The target is a DUF2846 domain-containing protein from Gammaproteobacteria.

Target sequence: MKIIAILLFPLFLTGCYTQTSVKEMIKDTENYQTPYLTSADKGLIYVVRPSSLYGIFKYNVFLDGQSDANQIGYTRGNQYIYFYVEPGQHTVTSTAENTSNVTFDIKAGETQYLIQDASFGFLFGRNSLDKLNPVEGKYYIKHTKLGTLNQASPQ

Starting minibinder: DDDESEAERARRFREFFRRHERQFARDGSAFEQTPEAQAIRAEFLANLPEDDEDELEAHTARTLERMAELRERLEAQ

All structures and outcomes here are a model's predictions, and none has been measured in a laboratory.

The first mutant, E32A/R41K, ranks worse than the starting design, our reference. In the binder's loop, A32 still touches target F122 and removes a negative charge near target E97. On helix 2, K41 keeps arginine's hydrogen bond to the F122 backbone but loses target L123. The pose shifts, adding contacts from helix 1 while binder L48 and L56 leave target F57. These losses may outweigh any relief of charge repulsion.

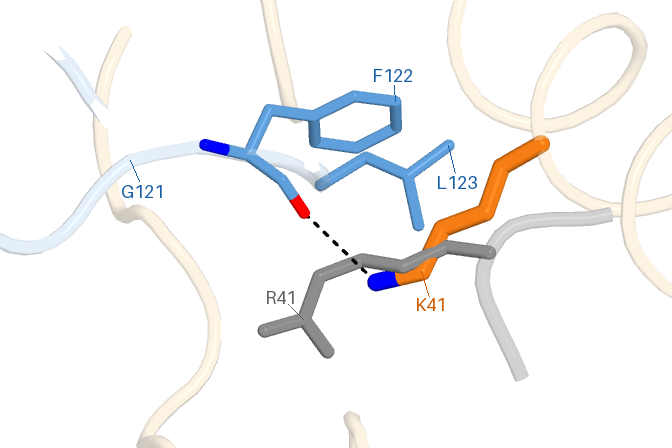
R41K beside target G121, F122 and L123, with the old side chain gray, the new one orange and the target blue. Each close-up shows one of several predicted models, with close polar atoms joined by dashes; the text counts only contacts that most of the models share.

With H20I/E32M, predicted affinity falls sharply. Binder H20, on helix 1, has no steady contact in the reference, while E32 lies against target F122. Methionine might seem a good partner for that ring, but the mutant has no reliable pose to examine.

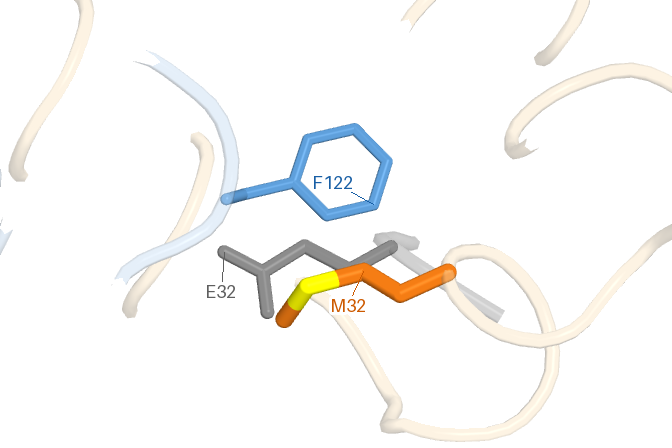
E32M beside target F122.

Q38E/L48Y ranks far worse. Binder Q38 only grazes target F122, and the loop residue L48 rests on target F57. The added charge or the bulkier ring could be responsible, but the model cannot place this binder with confidence.

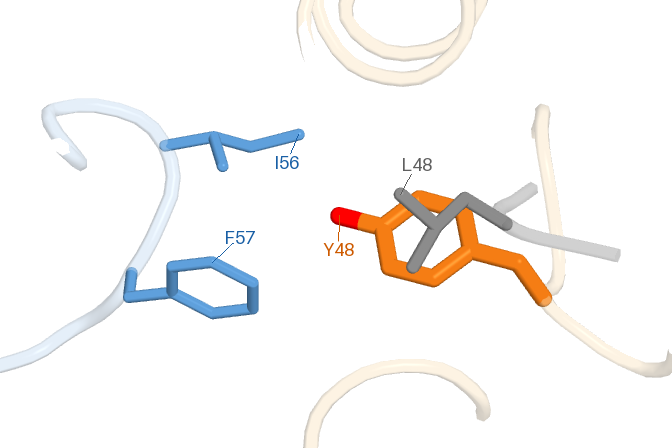
L48Y with target I56 and F57.

R12I/R41K lowers predicted affinity. Binder position 12 makes no steady contact as either residue. K41 still lies against target F122 and L123, but the hydrogen bond to the F122 backbone is gone. Arginine's longer reach and broad guanidinium group may serve this site better.

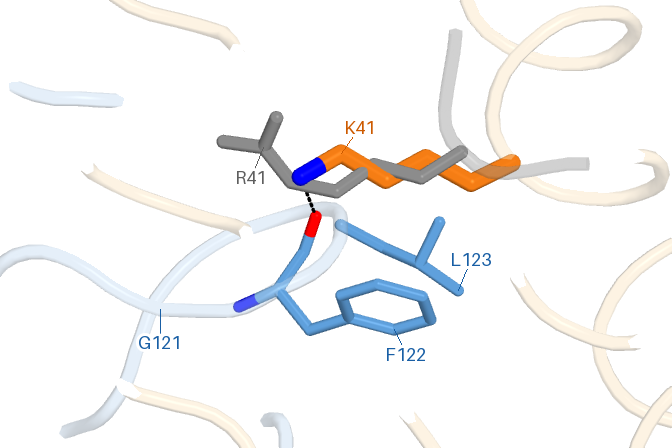
R41K near target G121, F122 and L123.

Q38E/R41L/E57I brings a large fall in predicted affinity and leaves the pose uncertain. Leucine's side chain cannot supply the hydrogen bond of binder R41, and isoleucine on helix 3 cannot keep the salt bridge from binder E57 to target K58. Losing both polar anchors is a plausible cause.

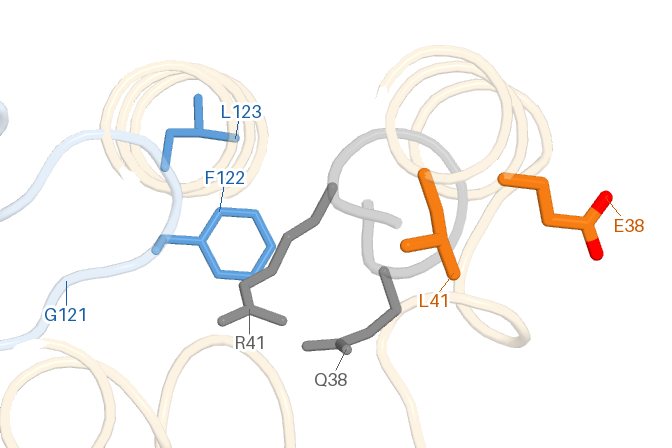
R41L and Q38E, laid onto the reference pose, with target G121, F122 and L123.

R12H/R41K ranks worse. Binder position 12 again has no steady partner, and K41 again touches target F122 and L123 without the hydrogen bond. The same result with a different residue at 12 points toward R41K as the cost.

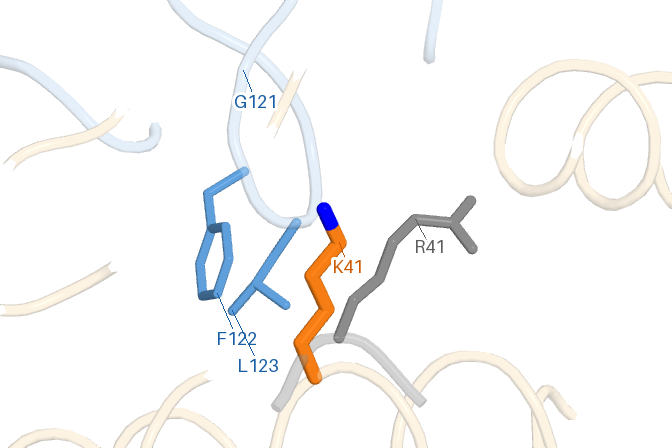
R41K alongside target G121, F122 and L123.

For F24M/E32F, predicted affinity falls. The replacements remove the binder's F24 ring from target F120 and introduce a ring at 32, where glutamate touches target F122. No dependable pose emerges, so contacts cannot tell us which matters.

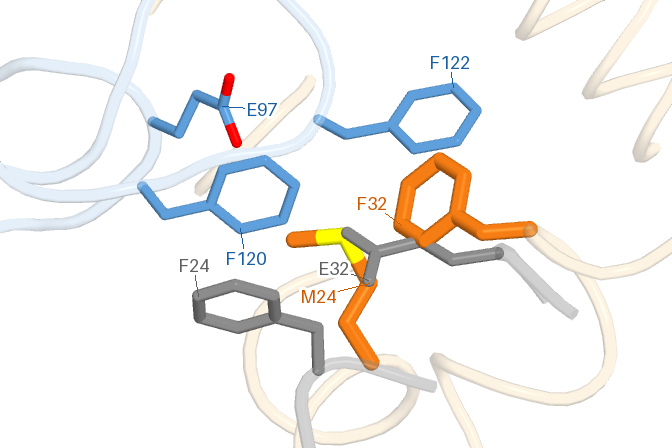
E32F and F24M with target E97, F120 and F122.

D1M/E57Y ranks far worse, also without a settled pose. Binder D1 has no steady contact to lose, so suspicion falls on Y57, which trades the salt bridge to target K58 for a bulky ring.

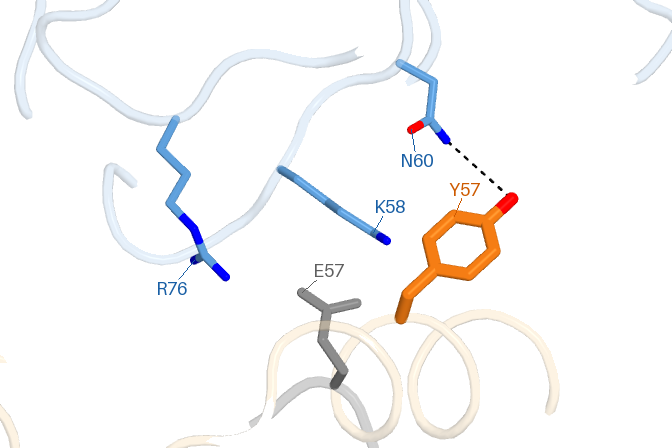
E57Y among target K58, N60 and R76.

Predicted affinity drops steeply for D52N/E57I. The binder's loop residue D52 has no regular partner, and the mutant's placement is unresolved. As with tyrosine, a largely nonpolar side chain at 57 may be a poor neighbor for target K58.

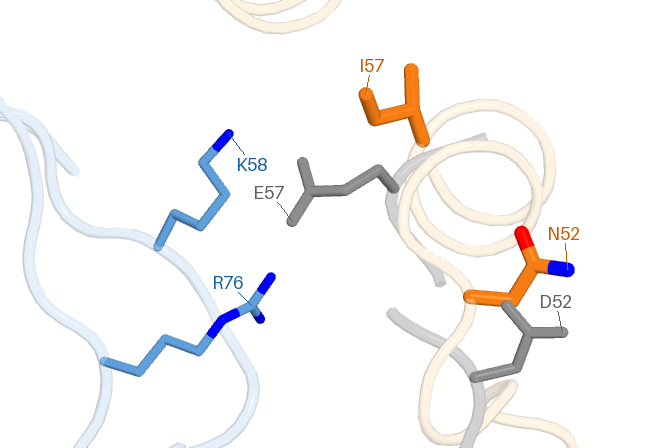
E57I and D52N with target K58 and R76.

A10F/F13M/L64W ranks better and becomes the reference. On helix 1, positions 10 and 13 previously had no steady contact. Now F10 meets target I56, and the flexible M13 lies against target Y54, I56 and F57. On helix 3, W64 keeps leucine's contact with target F124 and extends to E97 and L123. Binder F16 and F17 also gain aromatic partners, although L48 leaves target F57. Wider burial of hydrophobic loop residues probably explains the gain, which belongs to the replacements as a group.

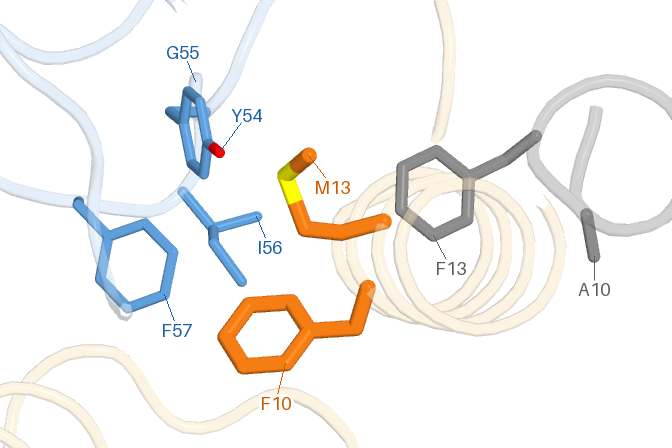
F13M and A10F with target Y54, G55, I56 and F57, the old binder laid onto the new pose.

R12W/R41N ranks far below this reference and yields no trustworthy pose. Binder R12 only brushes target S52, whereas R41 bonds to the target F122 backbone and lies against F122 and L123. Asparagine may be too short for that job, though tryptophan could contribute to the loss.

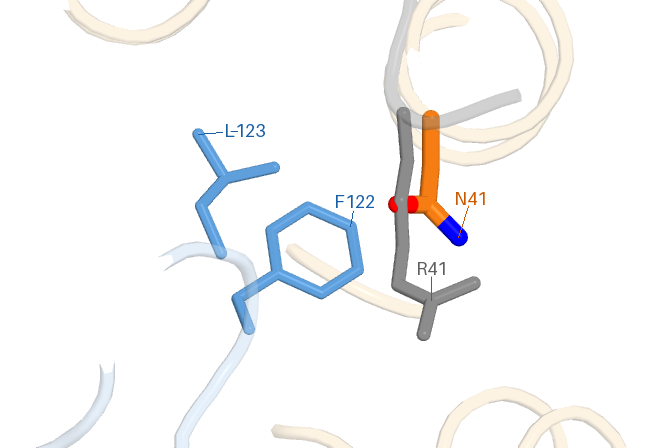
R41N with target F122 and L123.

With F24Q/E57Q, predicted affinity rises, and both replacements carry forward. Binder Q24 exchanges ring contact with target F120 for hydrogen bonds to target Y54 and the G121 backbone. Q57 gives up the salt bridge but stays against target K58 and bonds to the backbone of I56 and K58. An amide can both donate and accept hydrogen bonds, which suits exposed loop backbone. Elsewhere, binder F17 gains target L123 and T60 gains F57, while M13 loses Y54 and Q23 loses F120. Position 57 thus appears to need polar bonding more than charge.

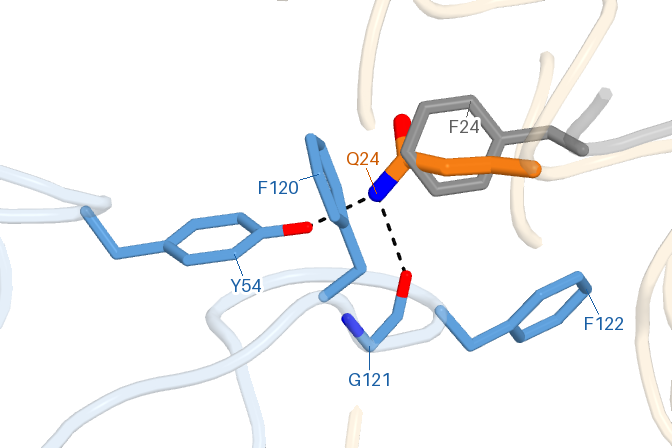
F24Q with target Y54, F120, G121 and F122.

F10S/E53K sends predicted affinity far down. Binder S10 loses the contact with target I56 and scarcely reaches N60. On helix 3, K53 reverses the charge that paired with target R76 and has no steady partner. The binder adopts a different pose, plausibly because both a hydrophobic contact and a salt bridge are gone.

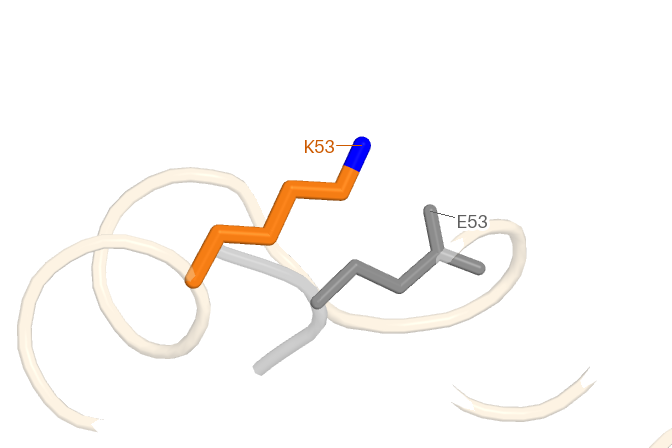
E53K, with the old binder laid onto the new pose and no target residue close enough to draw.

H20T/E65D ranks better and is the new reference. Binder H20 has by now come to rest on target F120, and the smaller threonine keeps that contact. Position 65 has no steady partner before or after. Binder Q23 regains target F120 and E53 reaches I56, suggesting a subtle adjustment of fit, but the contacts do not clearly explain the gain.

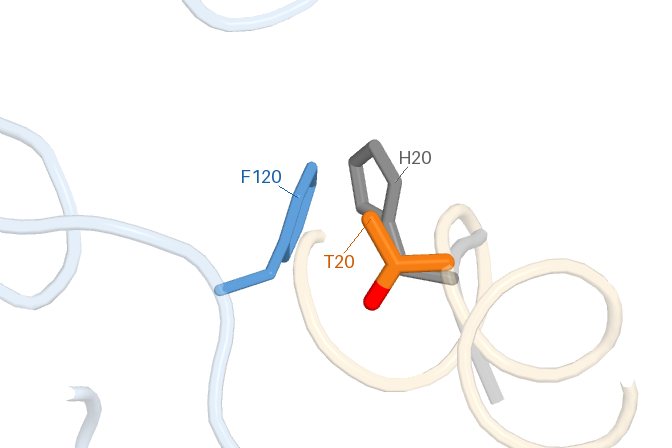
H20T beside target F120.

F17S/E32D/M67Q ranks worse. Binder D32 and Q67 still touch target F122, but S17 loses the contacts that phenylalanine made with target F57 and L123. The pose shifts: binder F10 and M13 leave target I56, and binder E4 meets target V22, K23 and I26. The F17 ring may help seat helix 1.

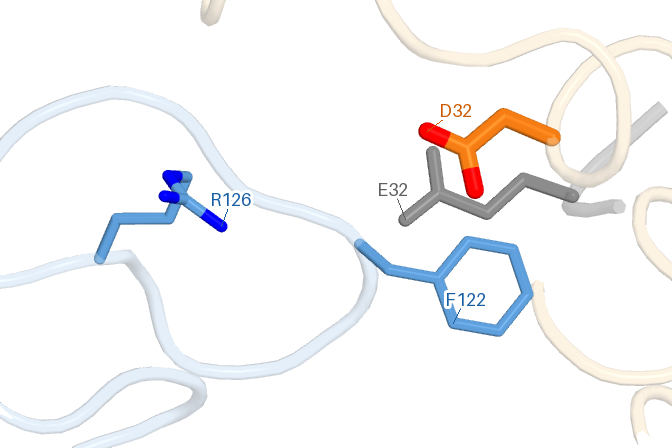
E32D with target F122 and R126.

Under F10Q/E32M, predicted affinity falls a long way. Glutamine puts a polar group where binder F10 covers target I56, and methionine removes the acid beside target F122. With no credible pose, their effects cannot be separated.

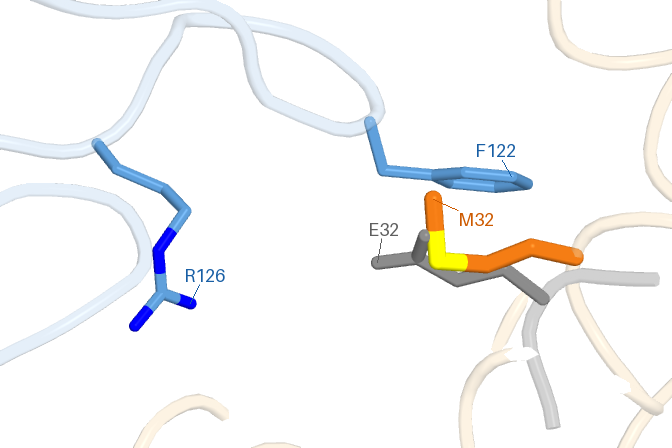
E32M near target F122 and R126.

E32M/A37F ranks far worse, with the binder's position again uncertain. Both original residues touch target F122, and a ring in place of the small A37 on helix 2 may crowd it. E32M, however, has accompanied a large loss each time it appears.

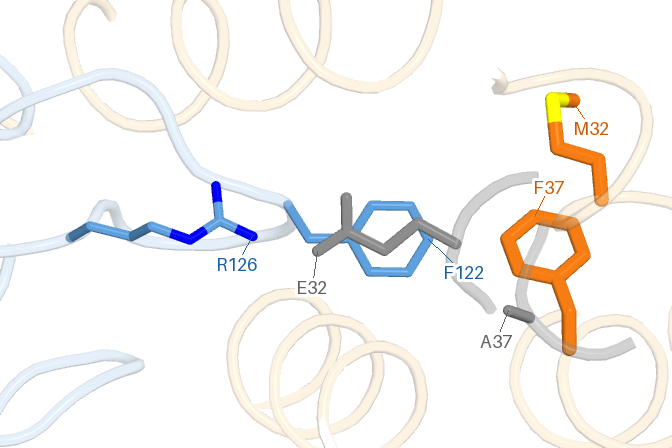
E32M and A37F, laid onto the reference pose, with target F122 and R126.

R41E/F44M causes a large drop in predicted affinity and gives no convincing pose. Glutamate lacks the hydrogen bond donors that binder R41 offers the target F122 backbone. Methionine removes the F44 ring lying against target F57 and L123. Either could loosen helix 2.

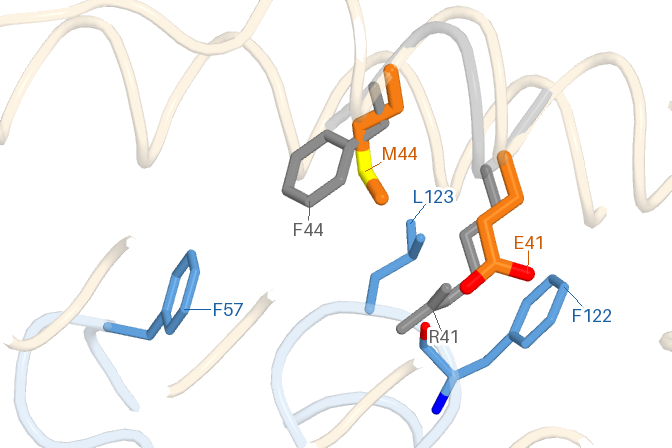
F44M and R41E, laid onto the reference pose, with target F57, F122 and L123.

The best design is therefore the H20T/E65D mutant, which carries A10F/F13M/H20T/F24Q/E57Q/L64W/E65D relative to the start. It ranks far better than the starting design, and its interface is predicted with confidence.

Final sequence: DDDESEAERFRRMREFFRRTERQQARDGSAFEQTPEAQAIRAEFLANLPEDDEDELQAHTARTWDRMAELRERLEAQ

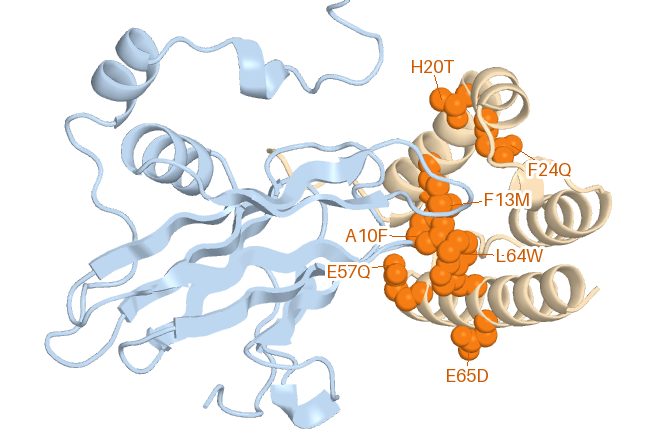
The final complex, with the target pale blue, the binder pale orange and the replaced side chains as orange spheres.

The predictions favor a binder that covers two hydrophobic loop stretches of the target, L53 to F57 and F120 to F124. Large nonpolar side chains do much of this work: binder F10, M13 and L56 at target I56, F16 at Y54 and F120, F17 and F44 across F57 and L123, and W64 and M67 at the second stretch. Smaller residues at binder positions 20, 37, 60 and 63 fill in around them.

The favored polar residues are arginine at binder 41 for the target F122 backbone, glutamate at 53 for target R76, and glutamine at 57 for the I56 and K58 backbone. Glutamine also suits binder 24, although in the final model it rests on target F122 without its earlier hydrogen bonds.

The predictions argue against replacing binder R41, placing small or polar residues at 10 or 17, reversing the charge at 53, or putting isoleucine or tyrosine at 57. They also favor keeping binder E32 despite its nearness to target E97, since every mutant that changes it ranks worse. Because all replacements were tested in combination, these preferences remain inferences.